A tryptophan is the most distinctive residue of this site on thymidylate kinase from Dehalococcoides mccartyi. Its broad indole ring lies on a largely helical surface, among leucines, isoleucines and a scattering of charged side chains. The partner is a minibinder of 71 residues. All structures and binding effects described here are computed rather than measured, and experiments might tell a different story.

Target sequence: MSLFITFEGGEGCGKSTQSKALYRYLKKKGLGCVLTHEPGGSKSGDKITRLLKWSKEEHISPLTELLLFNASRSILIDNVIKPALQDGKIVICDRYTDSTLAYQGYGRGLDLDTVKCVNSLASGGLVPDLTIWLDMDDKAALLRKGELPPDRFESENNGFHQRVRNGFGAIYATEPDRFLKLDASLPQSEIFSRIKQRVTILLGCRNE

Starting binder: MLEVDDFLAEMRDYFRRMRDSDDDELFRLFKEARAFAREHGAAYIRSQGAEPTPDNYEIYVVLLMIKYFNE

The two are predicted to dock like this:
Amino acid sequence: MSLFITFEGGEGCGKSTQSKALYRYLKKKGLGCVLTHEPGGSKSGDKITRLLKWSKEEHISPLTELLLFNASRSILIDNVIKPALQDGKIVICDRYTDSTLAYQGYGRGLDLDTVKCVNSLASGGLVPDLTIWLDMDDKAALLRKGELPPDRFESENNGFHQRVRNGFGAIYATEPDRFLKLDASLPQSEIFSRIKQRVTILLGCRNE
Amino acid sequence: MLEVDDFLAEMRDYFRRMRDSDDDELFRLFKEARAFAREHGAAYIRSQGAEPTPDNYEIYVVLLMIKYFNE
């Protein structure tokens, strides 16, 4: 039975590690599954990813950035996600619509209704069955990198990342049943154990 | 001013060439497509029921990219 699982969270929270671990686990259990990510995940999506990286140097507007992310998403859904779900596979996607709302909406200050509208158009209303939010506060992230919070000069970037984290919290507050919120500062094996438990429950419900 | 069909043909050509390009050509073609749309895209945008504002030029360029990249 098909299942659409997404991983969300700020930078350095372990999304890639945990999504790959889940993929390997499900493959080992003999389940059909696909691991992908945003932006990119396809040949055309990879070109859009290059445009996104280039756009920082060319001062492309936040609106254009939002649109490019969602262009990549539309292609990924049509070419990878929907076909896999229709074939009865489990799809694991590292970042999805919650990332765009958190980063472009809450982080960059774009109008939230505009971001939600564009996300809905690109996704065709496709919503994850489970979103794993790996939450890490700014102090824990800095300690993990071997840095304490920087002085006043670097606080500009802290504001952005705090708004992004607050954004994930706001999304979570409106859809708590879709989420598994986990403290990303916990040991990776403990985080994965919680993910595995939740996914196993969902797979048991689908087998009925 | 180009007719809507001629504008769309040029935009389609830009995005088809972008699909086949290396990175340097990709960036150049995207800049050219955006510039072309700014100069010639107003009639098309109006035909879609929108005003040719700076934001709408960006929106419709990316909508056309989605259409022609995915062909």
């Amino acid at each position: 039975m098909s299942l659409f699982i997404t991983f969300e969270g700020g930078e350095g929270c372990g999304k890639s590690t945990q999504s790959k671990a889940l993929y390997r686990y499900l493959k080992k259990k003999g389940l059909g599954c696909v691991l992908t990510h945003e932006p990119g995940g396809s040949k055309s999506g990879d070109k859009i990813t290059r445009l996104l990286k280039w756009s920082k140097e060319e001062h492309i507007s936040p609106l254009t950035e939002l649109l490019l992310f969602n262009a990549s998403r539309s292609i990924l859904i049509d070419n990878v996600i929907k076909p896999a779900l229709q074939d009865g596979k489990i799809v694991i996607c590292d970042r999805y619509t919650d990332s765009t709302l958190a980063y472009q909406g809450y982080g960059r200050g774009l109008d939230l209704d505009t971001v939600k509208c564009v996300n809905s158009l690109a996704s065709g209303g496709l919503v994850p069955d489970l979103t794993i939010w790996l939450d890490m506060d700014d102090k824990a992230a800095l300690l993990r990198k071997g840095e304490l919070p920087p002085d006043r000069f670097e606080s500009e970037n802290n504001g952005f990342h705090q708004r992004v984290r607050n954004g994930f919290g706001a999304i979570y507050a409106t859809e708590p049943d879709r989420f598994l919120k986990l403290d990303a500062s916990l040991p990776q094996s403990e985080i994965f154990s919680r993910i595995k438990q939740r996914v196993t429950i969902l797979l048991g419900c689908r087998n009925e | 001013m180009l007719e809507v069909d001629d504008f769309l043909a040029e935009m389609r050509d830009y995005f088809r060439r972008m699909r086949d390009s290396d990175d340097d050509e990709l960036f150049r073609l995207f800049k050219e497509a955006r510039a072309f749309a700014r100069e010639h895209g107003a009639a098309y945008i109006r035909s879609q029921g929108a005003e040719p504002t700076p934001d709408n030029y960006e929106i419709y360029v990316v909508l056309l990219m989605i259409k022609y990249f995915n062909e």

The binder meets the target mainly through its second and third helices. On helix 2, L26, F27, F30 and K31 cover the target's K47, R50, L51 and W54, while D23 forms a salt bridge with R50. Helix 3 runs from target L63 and T64, past L67, L68 and A71, to S44, I48 and I75. Every swap is made in the binder, and each mutant is compared with the incumbent, the best design so far.

## Mutant 1: F30Y

F30Y is predicted to leave binding about the same. On helix 2, phenylalanine rests against target L51 and W54, and tyrosine does likewise. The shared aromatic ring appears to do the work, with the added hydroxyl tolerated but bringing no evident benefit. The starting design remains the incumbent.

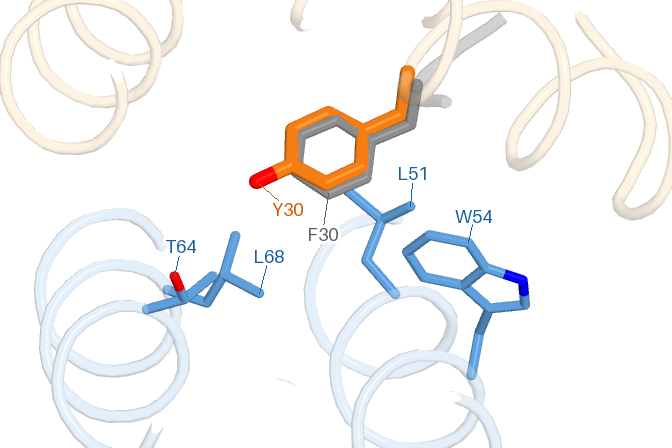
F30Y, with the old side chain in gray, the new one in orange, and target L51, W54, T64 and L68 in blue. Here and below, any dashes link polar atoms that lie close in one sampled model; the text goes by what most predictions agree on, which may be fewer bonds.

## Mutant 2: D23N+I66N

D23N+I66N is predicted to impair binding and is dropped. At binder position 23, neutral asparagine trades the salt bridge with target R50 for a hydrogen bond. On helix 3, N66 keeps the isoleucine's contact with target A71 but loses S74. Some packing is gained elsewhere, yet binder F30 and K31 part from W54, and F69 from I75. The lost charge, the polar amide beside A71 or these wider shifts could each contribute.

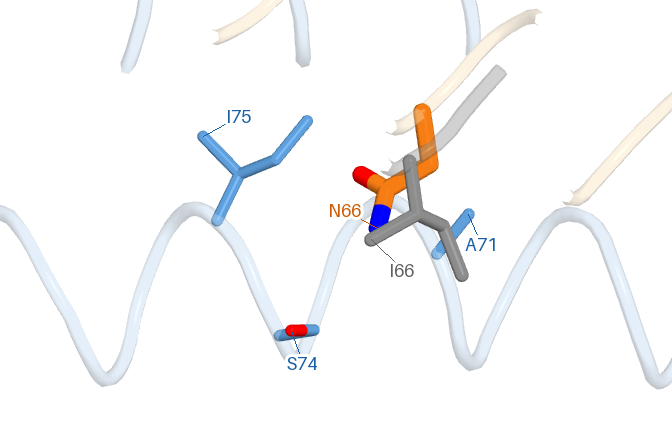
I66N beside target A71, S74 and I75.

## Mutant 3: R34V

The single swap R34V is predicted to diminish binding sharply. This helix 2 arginine only grazes target I60, yet the valine mutant has no reliable bound arrangement. So light a contact does not explain the loss. One possibility is that valine, branched close to the backbone and less suited to helices, unsettles the binder itself.

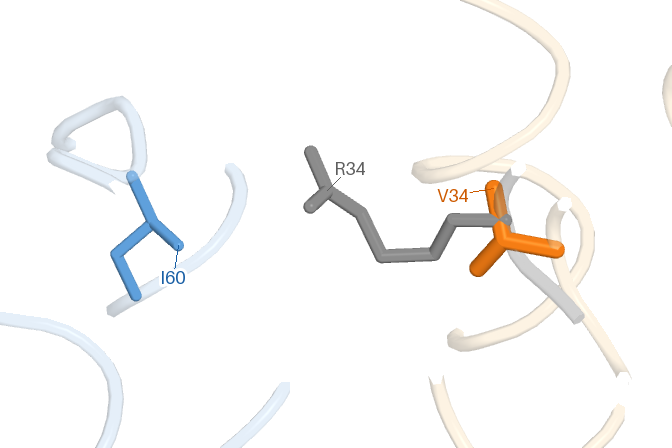
R34V near target I60.

## Mutant 4: F30M

F30M is predicted to impair binding. Methionine still reaches target L51 but gives up the contact with W54. Since tyrosine keeps that contact at no apparent cost, the likely lesson is that hydrophobicity alone is insufficient here: a flat, rigid ring suits the indole better than a flexible chain does.

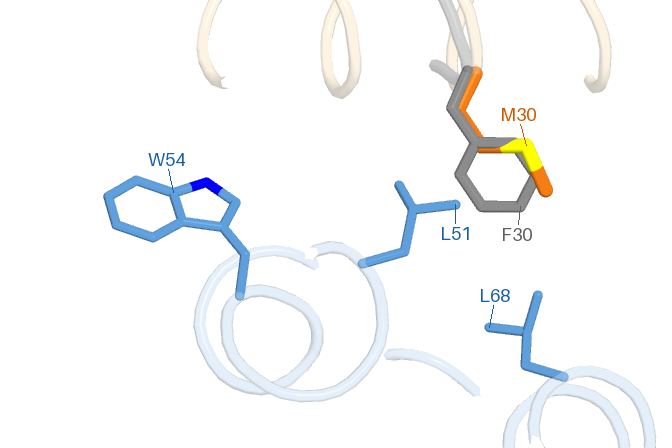
F30M with target L51, W54 and L68.

## Mutant 5: F27I+E58A+F69R

Together, F27I+E58A+F69R are predicted to impair binding severely. In the incumbent, F27 spans target R50, L51 and W54, binder E58 hydrogen bonds to target T64, and F69 lies against target S44, I48 and I75. The mutant cannot be placed with confidence, so its contacts are unknown. It removes aromatic surface, deletes a hydrogen bond acceptor and brings charge to a mostly nonpolar patch, any of which might be costly.

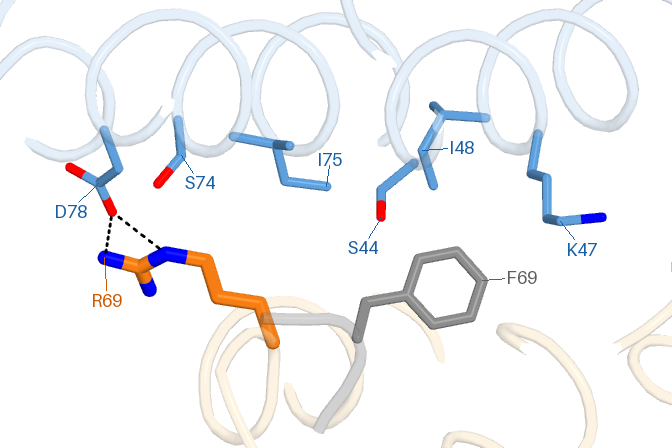
F69R among target S44, I48, I75 and D78.

## Mutant 6: F27V+M65R+N70L

F27V+M65R+N70L is predicted to diminish binding greatly, and no dependable complex emerges. Valine offers much less surface than the F27 ring. On helix 3, arginine replaces a methionine nestled against target I48 and L68, while leucine cannot reproduce the hydrogen bond from binder N70 to target D78. Burying a charge is a plausible penalty, but the swaps cannot be judged separately.

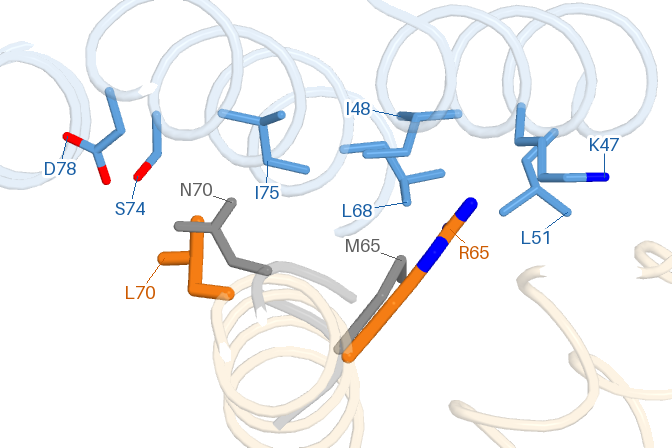
M65R+N70L overlaid on the incumbent's pose, with target I48, L68, I75 and D78.

## Mutant 7: L26W+F30V

With L26W+F30V, the change is predicted to impair binding heavily. Binder L26 ordinarily sits against target K47 and L51, a helical turn away from F30. The mutant's position on the target is uncertain. Tryptophan may crowd the first site while valine underfills the second, since bulk added in one place need not replace bulk lost in another.

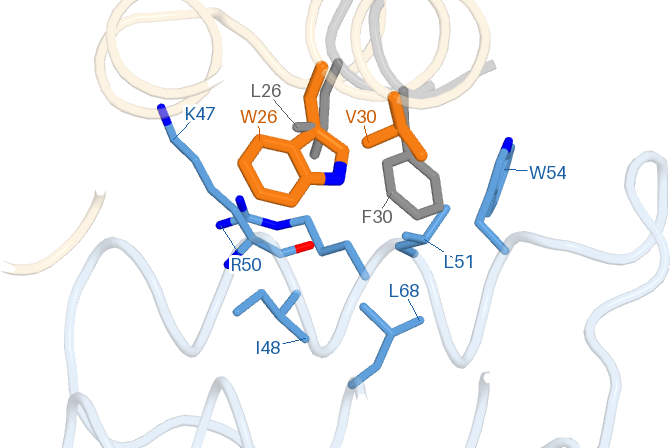
L26W+F30V facing target K47, L51 and W54.

## Mutant 8: M18I+D55I+V62Y

M18I+D55I+V62Y is predicted to diminish binding. On helix 1, residue 18 keeps a faint contact with target K47 and loses that with L51. On helix 3, I55 meets target L63 as the aspartate does, and Y62 extends beyond target L67 to the target's N70 and A71. Binder R34 gains a hydrogen bond to T64, but binder I59 leaves L67. The tyrosine's longer reach may come at the expense of neighboring packing. The starting design stays in place.

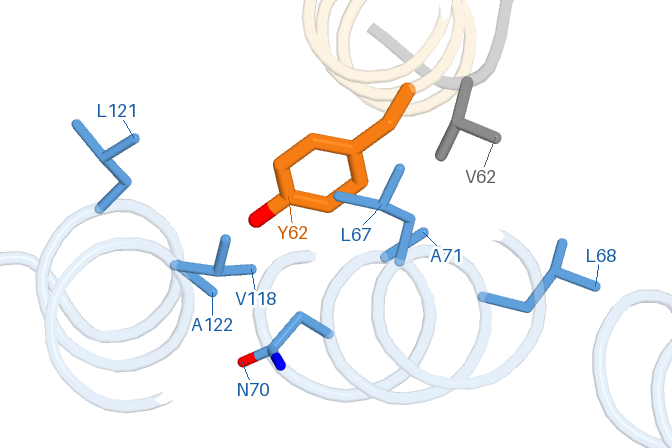
V62Y with target L67, L68, N70 and A71.

## Mutant 9: D13G+M65L+F69L

D13G+M65L+F69L is predicted to improve binding, and this mutant becomes the incumbent. Position 13, on helix 1, has no lasting target contact before or after. L65 only brushes target I48, L51 and L68, whereas methionine presses against I48 and L68. L69 gives up target I75, retains S44 and I48, and adds a backbone hydrogen bond to S44. The leucines may let this end of helix 3 settle differently while keeping it nonpolar, though no single swap can claim the gain.

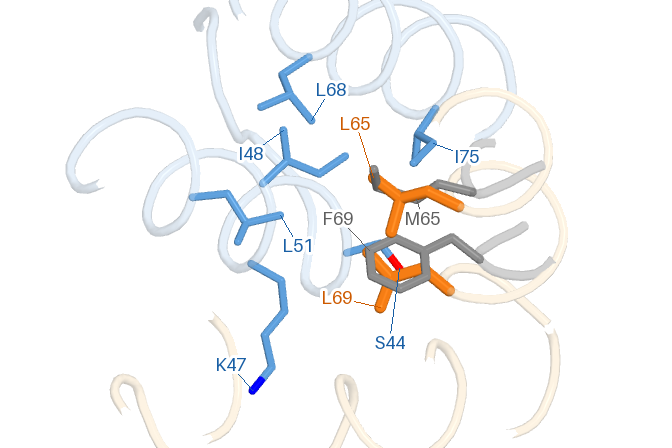
M65L+F69L beside target S44, I48, L51, L68 and I75.

## Mutant 10: I59V+I66A

The pair I59V+I66A is predicted to boost binding and is carried forward. Both helix 3 side chains shrink yet keep their target partners, L67 for V59 and A71 for A66. Between them, binder V62 now also reaches target L68. This suggests that trimming the helix face allows a closer fit.

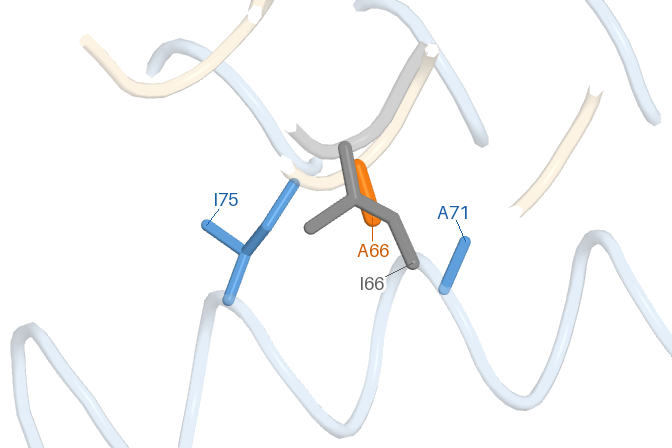
I66A opposite target A71 and I75.

## Mutant 11: E58F+L65Y

E58F+L65Y is predicted to impair binding drastically. Phenylalanine cannot accept the hydrogen bond that links binder E58 to target T64, and tyrosine puts a large, polar-tipped ring where L65 lightly meets target I48, L51 and L68. Crowding is a reasonable guess, but there is no trustworthy bound structure against which to check it.

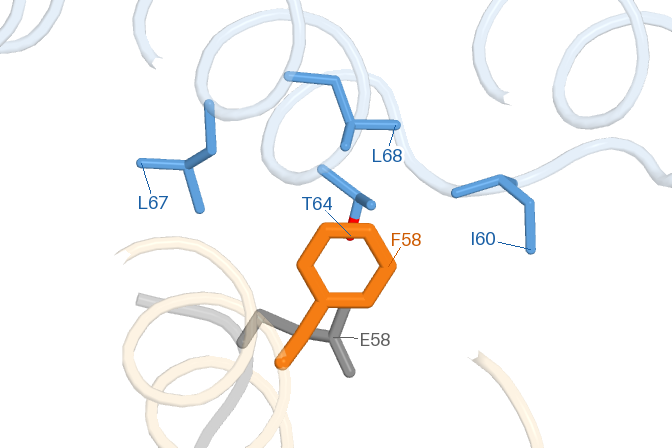
E58F superimposed on the incumbent's pose, near target I60, T64, L67 and L68.

## Mutant 12: D23Y+L26Y

Two tyrosines on helix 2, D23Y+L26Y, are predicted to diminish binding steeply. The first removes the negative charge that pairs with target R50, and the second enlarges the side chain lying on target K47 and L51. Where the rings would settle is unresolved. As with L26W, a large aromatic at position 26 accompanies a large loss, although neither is tested alone.

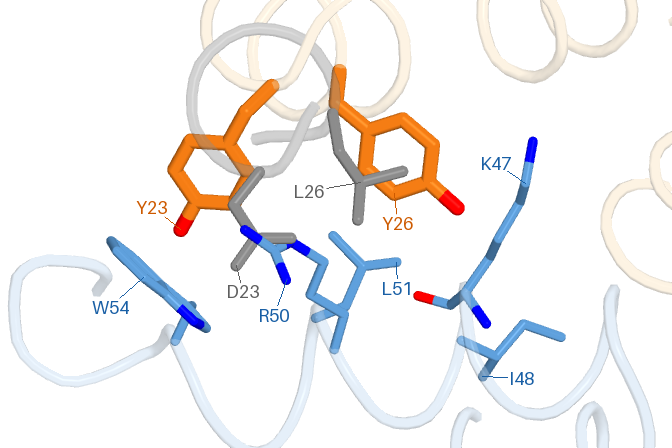
D23Y+L26Y with target K47, R50 and L51.

## Mutant 13: L63A

L63A is predicted to improve binding and joins the incumbent. This binder residue on helix 3 makes no persistent contact with the target as either leucine or alanine, so the contacts offer no explanation. Alanine favors helices and takes little room, and the benefit may arise indirectly from how the binder's own helices fit together.

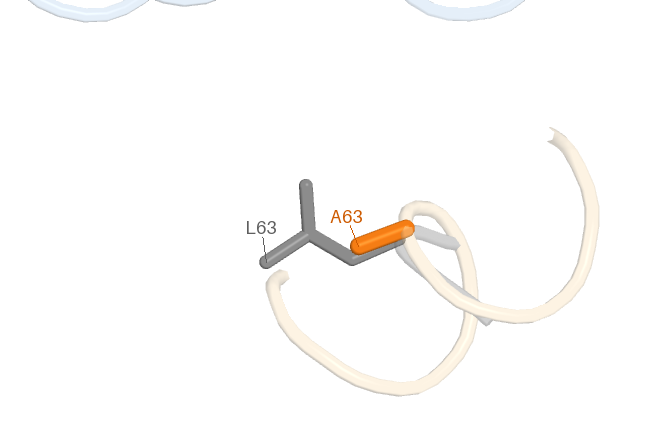
L63A in the binder, with no target residue near enough to draw.

## Mutant 14: F30R+L65K

F30R+L65K is predicted to impair binding profoundly, leaving no credible docked structure. In the incumbent, F30 covers target L51 and W54, and L65 skims I48, L51 and L68. Both replacements carry positive charge. They would probably have to shed water to occupy this nonpolar surface, which offers little in compensation.

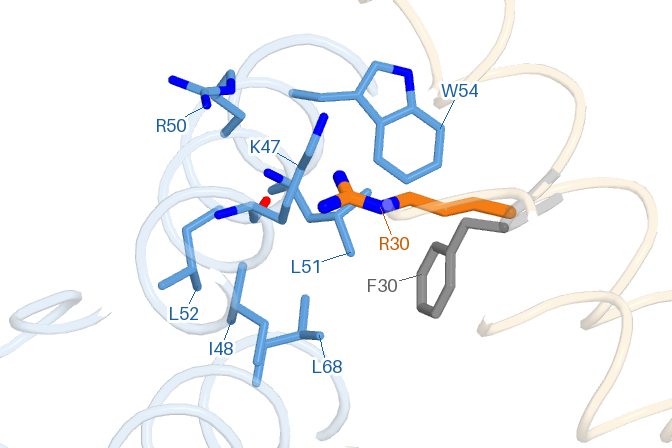
F30R laid onto the incumbent's pose, with target L51, W54 and L68.

## Mutant 15: V59I

Restoring isoleucine through V59I is predicted to make little difference to binding, and the incumbent keeps valine. Either side chain lies against target L67. This indifference suggests that I66A supplies most of the gain in mutant 10, with the caution that the present comparison also has alanine at binder position 63.

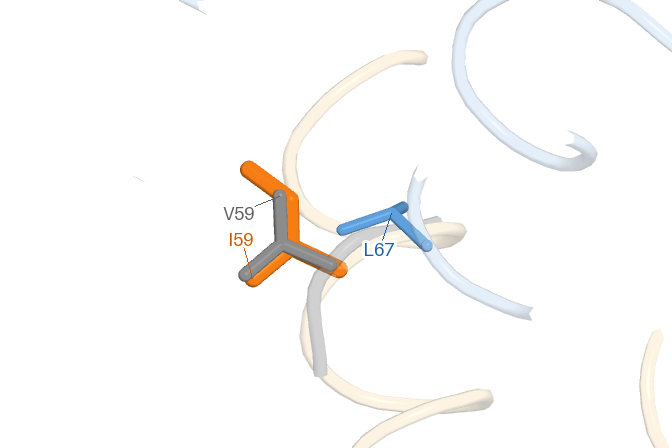
V59I next to target L67.

## Mutant 16: F27L+F30H

F27L+F30H is predicted to diminish binding strongly. L27 retains target W54 but loses R50 and L51, while H30 retains L51 but loses W54. Binder K31 also leaves the tryptophan, although L65 settles onto target I48. Each phenylalanine bridges L51 and W54, and neither replacement does. Histidine is aromatic, but it may be too small and polar for this role.

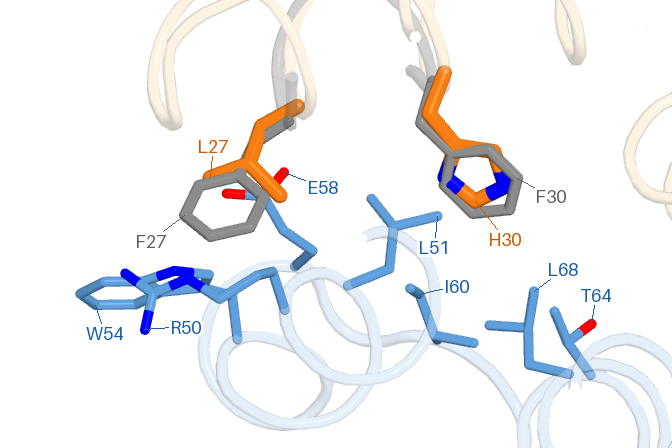
F27L+F30H facing target R50, L51 and W54.

## Mutant 17: K31I+A66I+L69V

The combination K31I+A66I+L69V is predicted to impair binding severely. The incumbent's K31 lies along target W54, A66 faces A71, and L69 meets S44 and I48; the mutant's contacts cannot be assigned reliably. All the new side chains branch near the backbone, which may hinder helical packing. A66I also reverses an apparently useful trim, but the starting design accommodates I66, so that swap may not account for the whole loss.

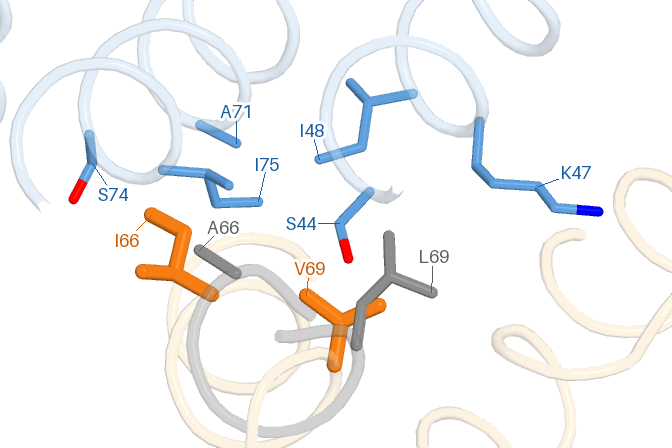
A66I+L69V with target S44, I48, A71 and I75.

## Mutant 18: M18Y+L26Y

M18Y+L26Y is predicted to diminish binding greatly. Binder M18 makes only glancing contact with target K47, while L26 rests on K47 and L51. With tyrosine at both positions, no convincing binding mode appears. L26Y has now fared badly with different partners, strengthening the inference that space at position 26 is limited.

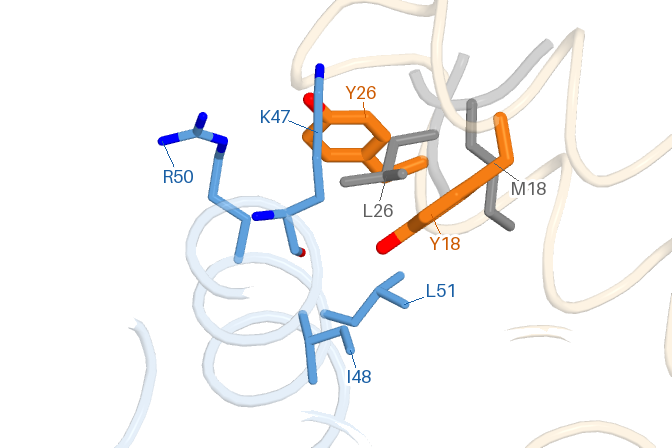
M18Y+L26Y overlaid on the incumbent's pose, beside target K47, I48, R50 and L51.

## The resulting design

The best design is mutant 13, which carries D13G+I59V+L63A+M65L+I66A+F69L. Together these swaps are predicted to improve binding greatly over the start, and the interface is modelled with confidence.

Final binder: MLEVDDFLAEMRGYFRRMRDSDDDELFRLFKEARAFAREHGAAYIRSQGAEPTPDNYEVYVVALLAKYLNE

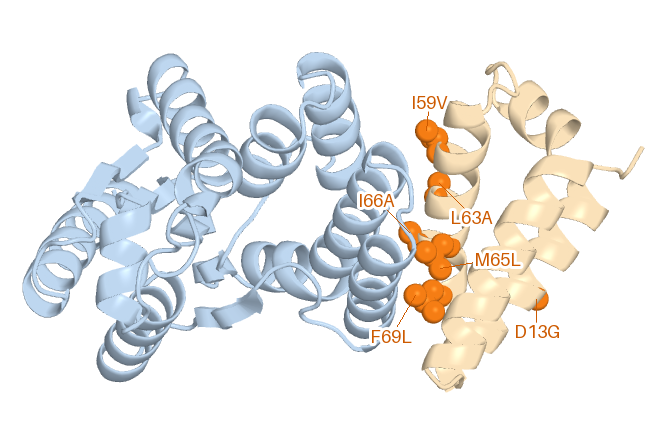
The final complex, with the target in pale blue, the binder in pale orange and the side chains that differ from the start as orange spheres.

## What the target wants

On binder helix 2, the predictions favor phenylalanine at 27 and phenylalanine or tyrosine at 30, each spanning target L51 and W54. Around these rings, the best design keeps L26 against K47 and L51, D23 paired with R50, and K31 along W54. Binder R34 is worth retaining despite its slight contact, since valine there is predicted to be very costly.

On helix 3, they favor modest nonpolar side chains: valine or isoleucine at 59 and valine at 62 over target L67, alanine at 66 opposite A71, and leucines at 65 and 69 near I48. Alanine is also preferred to leucine at binder position 63, away from the target. Hydrogen bonds border this packing, from binder E58 to target T64 and binder N70 to target N79, with backbone bonds linking binder S21 to K47 and binder L69 to S44.

The predictions argue against smaller or more polar replacements for the helix 2 rings, apart from tyrosine at 30. They also caution against large aromatics at 26, positive charge at 30, 65 or 69, and extra bulk along the contact face of helix 3, though these warnings rest on mutants with several swaps at once.